Designing a minibinder for an Rrf2 family transcriptional regulator

The binder covers a largely helical surface of an Rrf2 family transcriptional regulator from the bacterial candidate phyla, along with a loop near the target's N-terminus. Nothing here has been tested at the bench: structures and effects on binding all come from a model.

Target sequence: MYKICLIYEMATRKVGFMKMSTRSRYGLRMLLDLARYPRDQFIPLRVIASKLGLSKKYLERIARTLESHDLITAVKGVKGGYQLKDDPTGIKISEVLSALEGNLALSECLTTDCARQDDCLASRFWIKLGQNISSYLDRQTLADLMKEA

Starting binder: NREKRKMILSFLKFLIQLQPIPNPKLQKLVEENEDNEDDKEVDKVVEKVLKKLFPPDDPLYIFIIKELQ

Backbone model:
Amino acid sequence: MYKICLIYEMATRKVGFMKMSTRSRYGLRMLLDLARYPRDQFIPLRVIASKLGLSKKYLERIARTLESHDLITAVKGVKGGYQLKDDPTGIKISEVLSALEGNLALSECLTTDCARQDDCLASRFWIKLGQNISSYLDRQTLADLMKEA
Amino acid sequence: NREKRKMILSFLKFLIQLQPIPNPKLQKLVEENEDNEDDKEVDKVVEKVLKKLFPPDDPLYIFIIKELQ
Repeated sequence: MYKICLIYEMATRKVGFMKMSTRSRYGLRMLLDLARYPRDQFIPLRVIASKLGLSKKYLERIARTLESHDLITAVKGVKGGYQLKDDPTGIKISEVLSALEGNLALSECLTTDCARQDDCLASRFWIKLGQNISSYLDRQTLADLMKEA
Repeated sequence: NREKRKMILSFLKFLIQLQPIPNPKLQKLVEENEDNEDDKEVDKVVEKVLKKLFPPDDPLYIFIIKELQ
């Protein structure tokens, strides 16, 4: 019984977080923008903010989140800026969204059986949908999104 | 089953937003149908969006089409 309720709550949270926040949209776009520069170049925040049409202050909060999750590297100072920490082929979209939205994984639900069979038809679809979302996000990289841009 | 279609539409809207090239017409199409009670119209919208986002052999395409049947 509690496992069905947990799966139902996690499926509901997945639906909720499937509404990409403004933070996640611009965080992903910041990474895509950085990926277009040579990896040995630090890009000033003002340049990125200008391209995205955002205030420098708002983008700075996004940048702090990305840095704390090791997705970008920052150098302080007048000539400082940001660069990607890793090659775009090694940056999974699931990692980016997890950093910006919190935990995206439903791996605990994937390993447990539903206890409430009668109520589980809609829940089983939501679990299957969640598994497919997670699988898709796990196989997409920053490089993959760059190729479609 | 109307809930299932709402879930699918919400997911498709997420995928449209994930794409690097904005497609506001496609996003509006999904948003206009989030409260549509006509399952056949919703299924046509879902298939149209899937065809724009995925090749037909993609596991997500196959999964969603199967769930509408």

Each step alters the parent sequence, the best binder so far, and its swaps carry forward only if predicted affinity is higher. Residues belong to the binder unless marked as the target's.

1. What does P20D/F54L/E67R do, given that P20 in a loop touches target L145 and A149, F54 in another loop meets target Y136, and E67 in helix 4 meets target F125? Predicted affinity is lower, and the binder has no reliable placement. A charge beside nonpolar residues may be costly, but no swap is isolated.

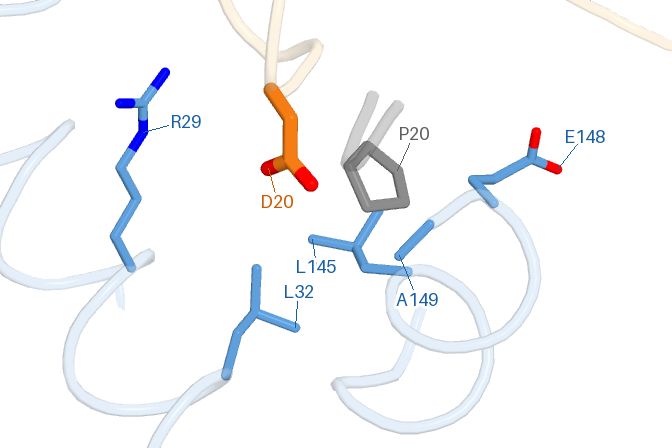
P20D near target L32, L145 and A149, with the old side chain gray, the new one orange and target residues blue. Dashes in these pictures mark polar contacts in a single prediction; the description keeps to bonds found in a majority of the models.

2. K4 in helix 1 lies against target F125, while D39 in helix 3 has no lasting target contact. How does K4P/D39E fare? Predicted affinity is about the same. P4 keeps the contact, E39 stays clear, and M7 gains target F17. Proline probably fits because a helix's first turn tolerates it.

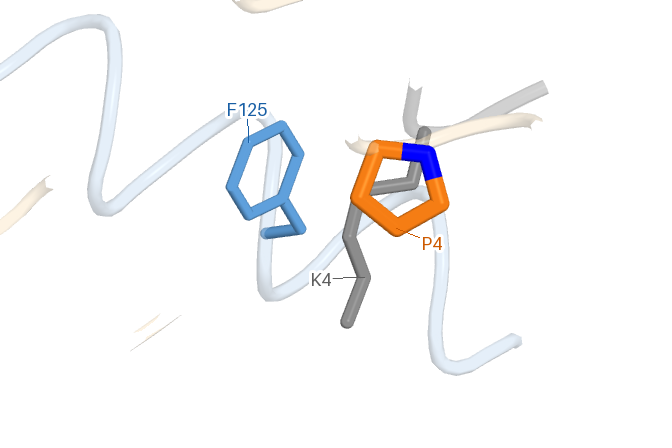
K4P beside target F125.

3. What follows from Q17E/F63T, when Q17 in helix 1 grazes target M20 and R25, and F63 in helix 4 rests on target F125, K128, L129 and N132? Predicted affinity is lower, with no dependable docking. Threonine probably cannot cover what the ring covers, though Q17E may contribute.

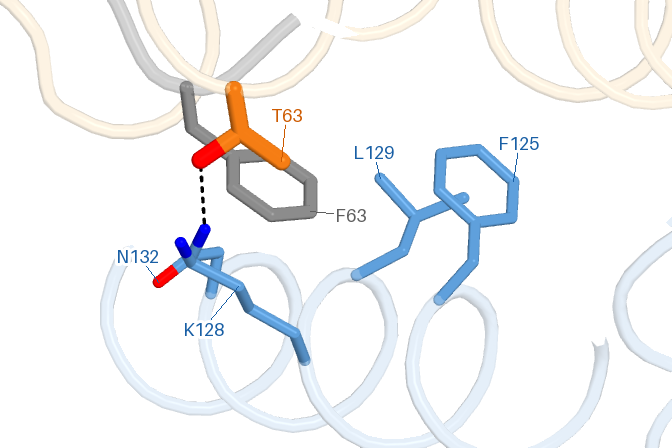
F63T with target F125, K128, L129 and N132.

4. In helix 1, I8 touches target F125 and S10 brushes target M18. What about I8F/S10G? The pair gives lower predicted affinity and an uncertain binding position. The ring could crowd the interface, or glycine could loosen the helix.

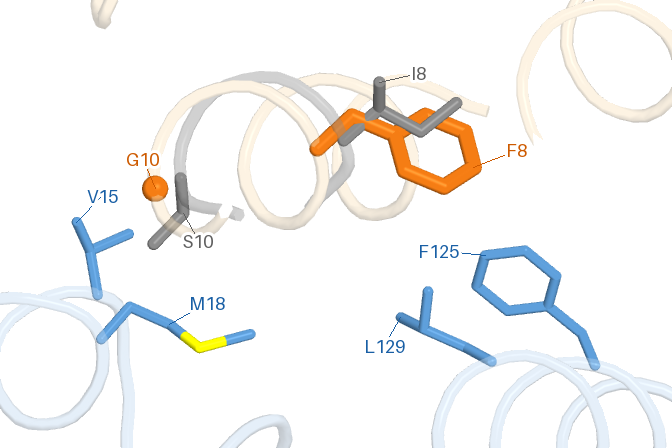
I8F/S10G near target M18, F125 and L129.

5. How does M7V/F14W affect helix 1, where M7 meets target W126 and L129, and F14 meets target M18 and M20? Predicted affinity hardly moves. V7 loses target L129, while W14 adds target K19, L97 and L137. There seems to be room for a larger ring, whose gain may offset valine's shorter reach.

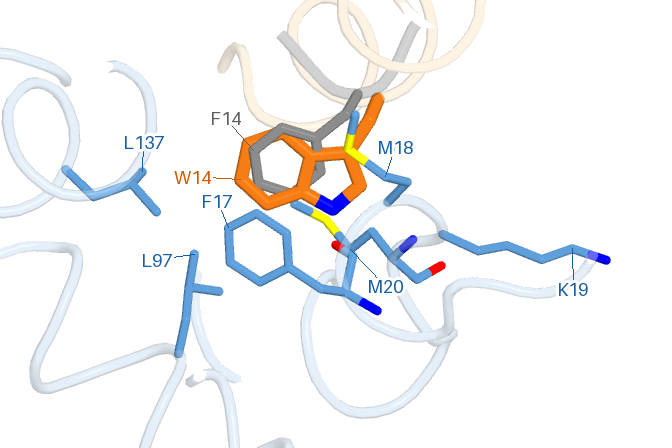
F14W among target M18, K19, M20, L97 and L137.

6. K6 in helix 1 has no persistent target contact, and D58 in a loop forms a salt bridge with target R139. What does K6R/D58E bring? Predicted affinity is higher, making this the parent sequence. E58 keeps the bridge and also touches target Y136, while R6 makes no regular contact. Glutamate's reach may help, but the credit belongs to the pair.

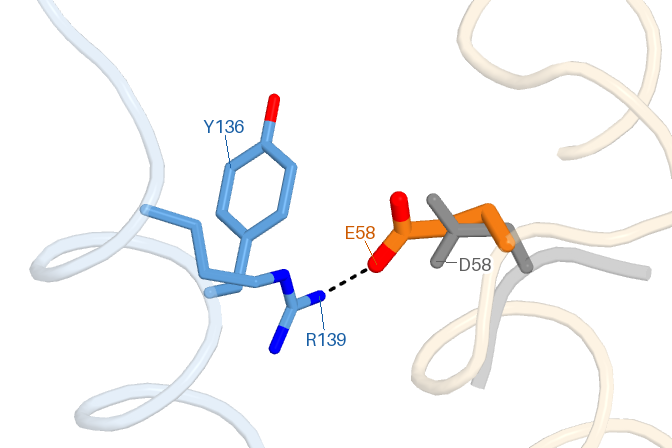
D58E with target Y136 and R139.

7. What happens with S10F/E58M/F63L, given that S10 now hydrogen-bonds to the backbone of target M18, E58 meets target Y136 and R139, and F63 covers the patch around target F125 and L129? Predicted affinity is much lower, and the model cannot place the binder with confidence. Losing a hydrogen bond, a salt bridge and an aromatic ring together plausibly explains it.

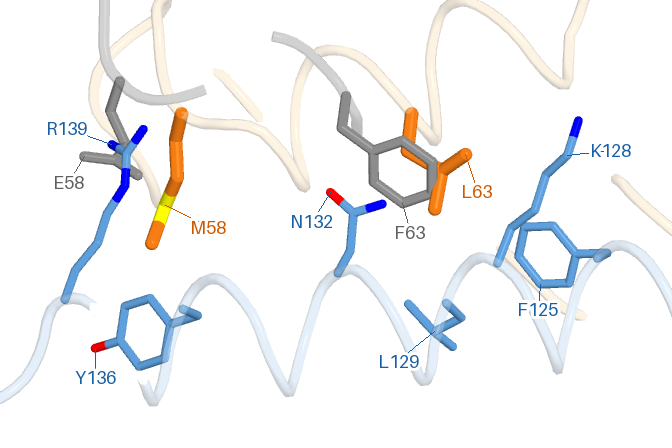
F63L and E58M near target F125, L129, Y136 and R139.

8. F14 touches target M18 and M20, Q17 skims target M20 and R25, and F63 lies over target F125 and L129. Where does F14V/Q17I/F63E lead? It leads to far lower predicted affinity and no trustworthy complex. Removing both rings probably strips away nonpolar contact, and glutamate is a poor match for that patch.

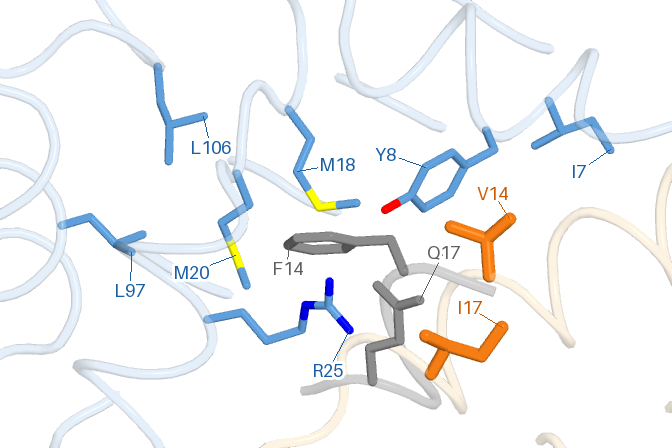
F14V and Q17I near target M18, M20, R25 and L97.

9. What is the effect of S10Q/F14I/E58D, with S10 bonded to target M18's backbone, F14 against target M18 and M20, and E58 on target Y136 and R139? Predicted affinity is sharply lower, leaving the docking unresolved. The starting binder already has D58, so suspicion falls on the longer side chain at 10 or the missing ring at 14.

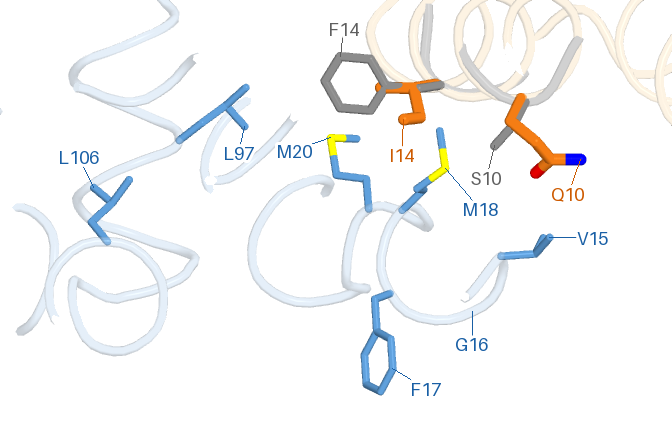
F14I and S10Q near target F17, M18, M20 and L97.

10. Loop residues F54 and E58 both touch target Y136, and E58 also pairs with target R139. How does F54I/E58D compare? Predicted affinity is higher, and this becomes the parent sequence. I54 and D58 preserve those contacts, which leaves the gain unexplained. Since 58 reverts, the advantage in step 6 need not have come from glutamate.

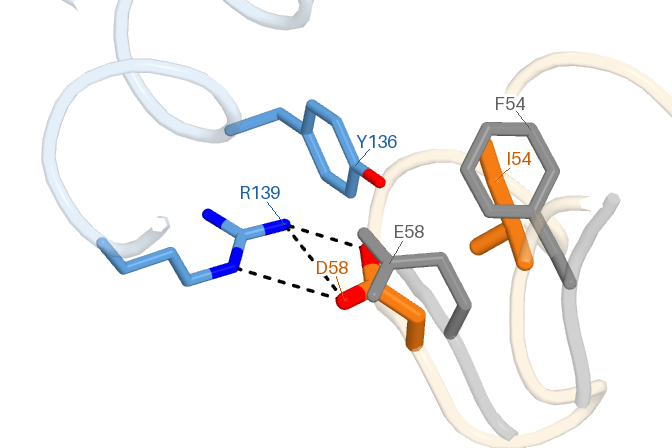
E58D and F54I with target Y136 and R139.

11. What does L18E/P20N do, when L18 in helix 1 nestles against target M20, L28 and I93, and P20 meets target L145 and E148? Predicted affinity is far lower, with no convincing bound arrangement. Burying a charge among hydrophobic side chains is a likely cost, and asparagine also gives up proline's rigidity.

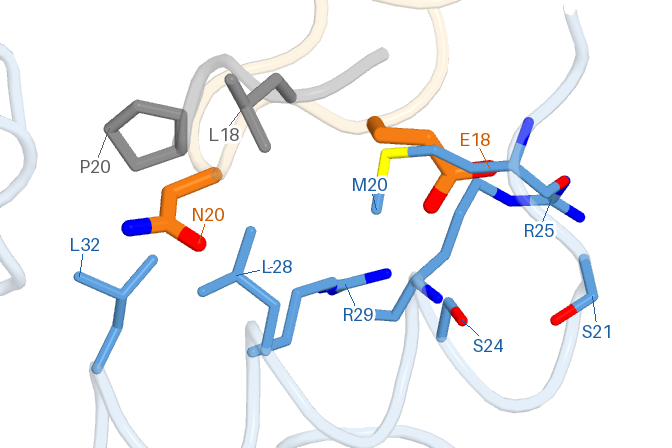
L18E/P20N overlaid on the earlier design's pose, near target M20, R25, L28 and L32.

12. F11 in helix 1 contacts target M18 and I133, and D58 contacts target Y136 and R139. What comes of F11L/D58E? Predicted affinity is essentially unchanged. Both positions keep their partners, and L18 adds target L145. Leucine seems an adequate substitute at 11, and either acid appears to serve at 58.

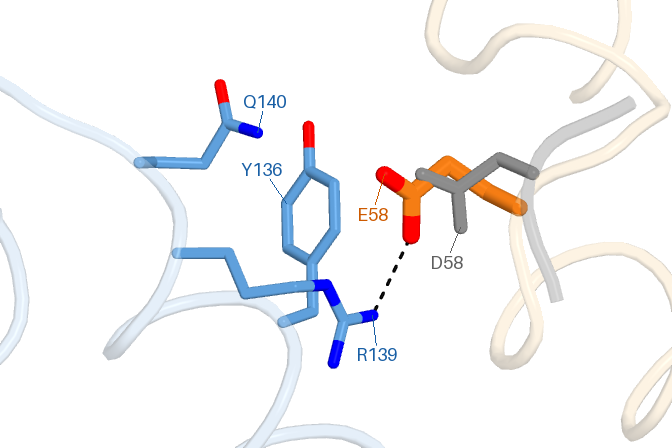
D58E with target Y136, R139 and Q140.

13. How does F14A/L18Q/P59N fare, now that F14 reaches target M10, M18, M20, L97 and L137, L18 meets target M20, L28 and I93, and P59 in helix 4 touches target R139? Predicted affinity is much lower, and the binder's position is in doubt. Alanine probably leaves a cavity while glutamine brings polarity into the same hydrophobic region; P59N's share is unknown.

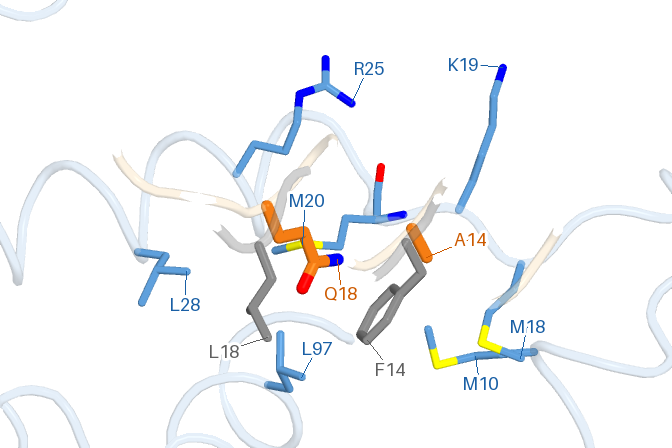
L18Q and F14A overlaid on the earlier design's pose, near target M18, M20, L28 and L97.

14. F14 occupies that same pocket, and its neighbour L15 touches target Y136. What about F14M/L15Q? The result is far lower predicted affinity, without a credible docked structure. Flexible methionine may fill the pocket less well than a ring, or polar glutamine may suit 15 poorly.

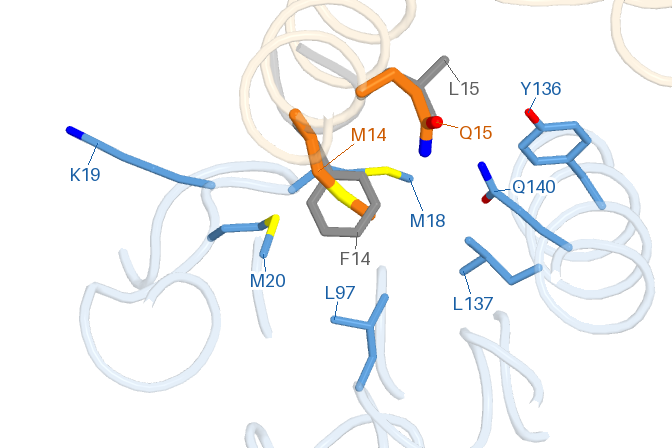
F14M/L15Q near target M18, M20, L97, Y136 and L137.

15. What follows from S10D/N23D/L53Y, where S10 touches target F17 and M18 and bonds to the latter's backbone, N23 in a loop has no stable contact, and L53 in helix 3 grazes target Y136? Predicted affinity is higher, so the parent sequence takes all three swaps. D10 keeps only target F17, D23 stays clear, and Y53 still just brushes target Y136. L18 gains target L145 and P20 gains target L32, while D58 loses target Y136. The binder may sit slightly differently, and serine's hydrogen bond appears dispensable.

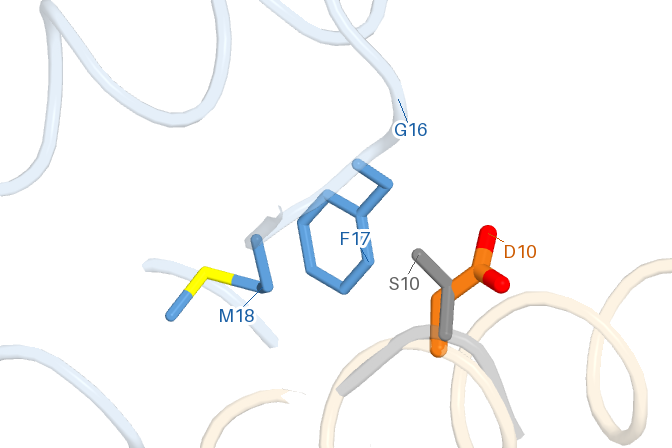
S10D beside target G16, F17 and M18.

16. F11 meets target M18 and I133, and L18 meets target M20, L28, I93 and L145. What does F11M/L18F do? Predicted affinity is much lower. M11 loses target M18, and F18 trades target L28 for target L97 and L137, both of which F14 loses. M7 adds target A122 and D58 regains target Y136. The new ring may displace F14, though F11M could also be responsible.

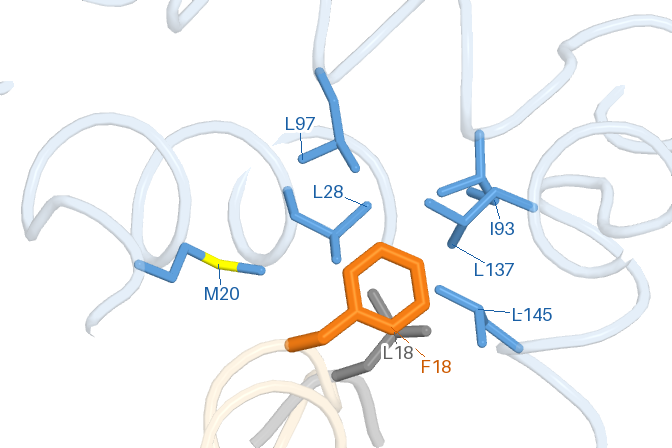
L18F among target M20, L28, I93, L97, L137 and L145.

17. What happens with Q19D/E67K, given that Q19 in a loop lightly touches target L145 and E148, and E67 rests against target F125? Predicted affinity is far lower, and no placement is reliable. Aspartate may repel target E148. Both this step and step 1 put a positive charge at 67, though never alone.

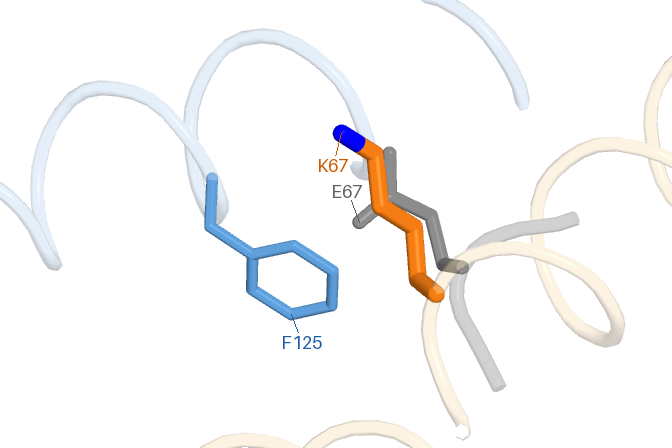
E67K beside target F125.

18. R2 in the opening loop has no sustained target contact, and K4 touches target F125. How does R2N/K4P compare? Predicted affinity is higher, and both swaps enter the parent sequence. P4 keeps target F125, N2 stays clear, and Q17 settles against target M20. Asparagine may cap the helix that proline helps begin. K4P made little difference alongside D39E, so R2N or the changed background probably matters.

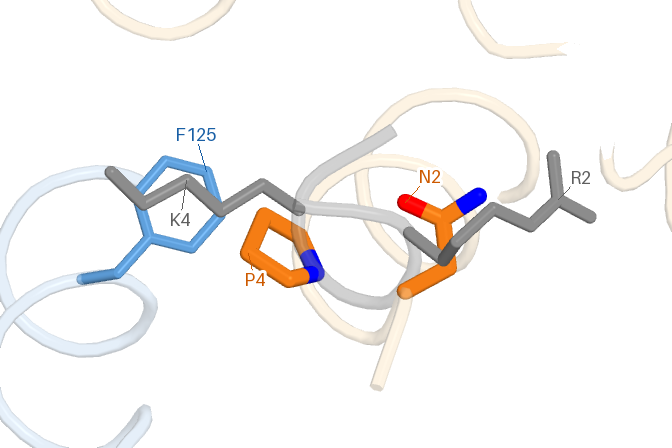
K4P/R2N with target F125.

19. L15 now only skims target Y136, while L60 in helix 4 contacts target N132, I133 and Y136. What is the effect of L15A/L60F? Predicted affinity is much lower, with the binding arrangement uncertain. Phenylalanine may be too bulky at 60, or L15 may be needed to support the binder's own fold.

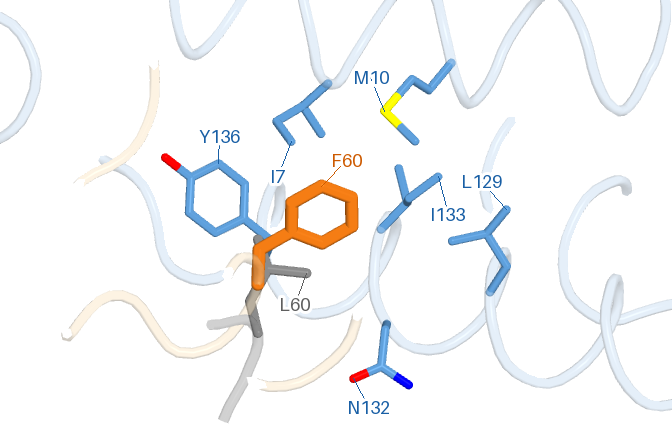
L60F near target L129, N132, I133 and Y136.

The best design comes from step 18. It carries R2N/K4P/K6R/S10D/N23D/L53Y/F54I, with a confidently modelled interface and far higher predicted affinity than the start.

Final binder: NNEPRRMILDFLKFLIQLQPIPDPKLQKLVEENEDNEDDKEVDKVVEKVLKKYIPPDDPLYIFIIKELQ

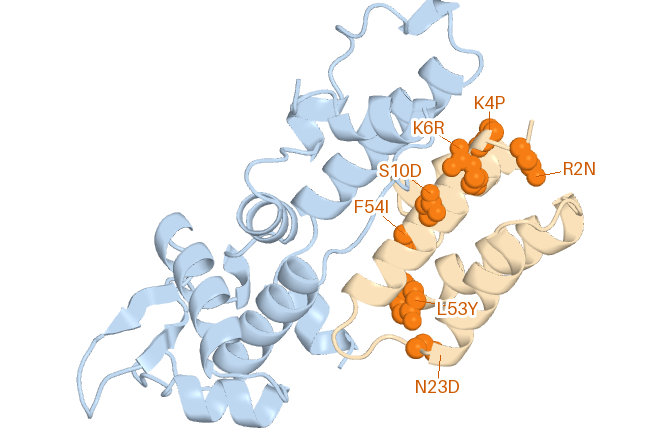
The final complex, with the target pale blue, the binder pale orange and side chains that differ from the start as orange spheres.

The predictions favor a hydrophobic interface carried by helices 1 and 4, although swaps made in groups leave each position's role an inference. Position 14 wants an aromatic ring for target M18, M20, L97 and L137, and 63 favors phenylalanine over target F125 and L129. Leucine suits 18, against target M20 and I93, and 60, against target I133 and Y136. Phenylalanine or leucine serves at 11. P4, M7 and I8 cover target F125, while P20 meets target L32, L145 and A149. At the edge, the predictions favor isoleucine at 54 beside target Y136 and an acid at 58 for target R139, and they accept aspartate at 10.

They argue against giving up the rings at 14 and 63, placing polar residues at 18 or 20, or enlarging 18 or 60 to phenylalanine. Replacing L15 and putting a positive charge at 67 also appear only in designs with lower predicted affinity.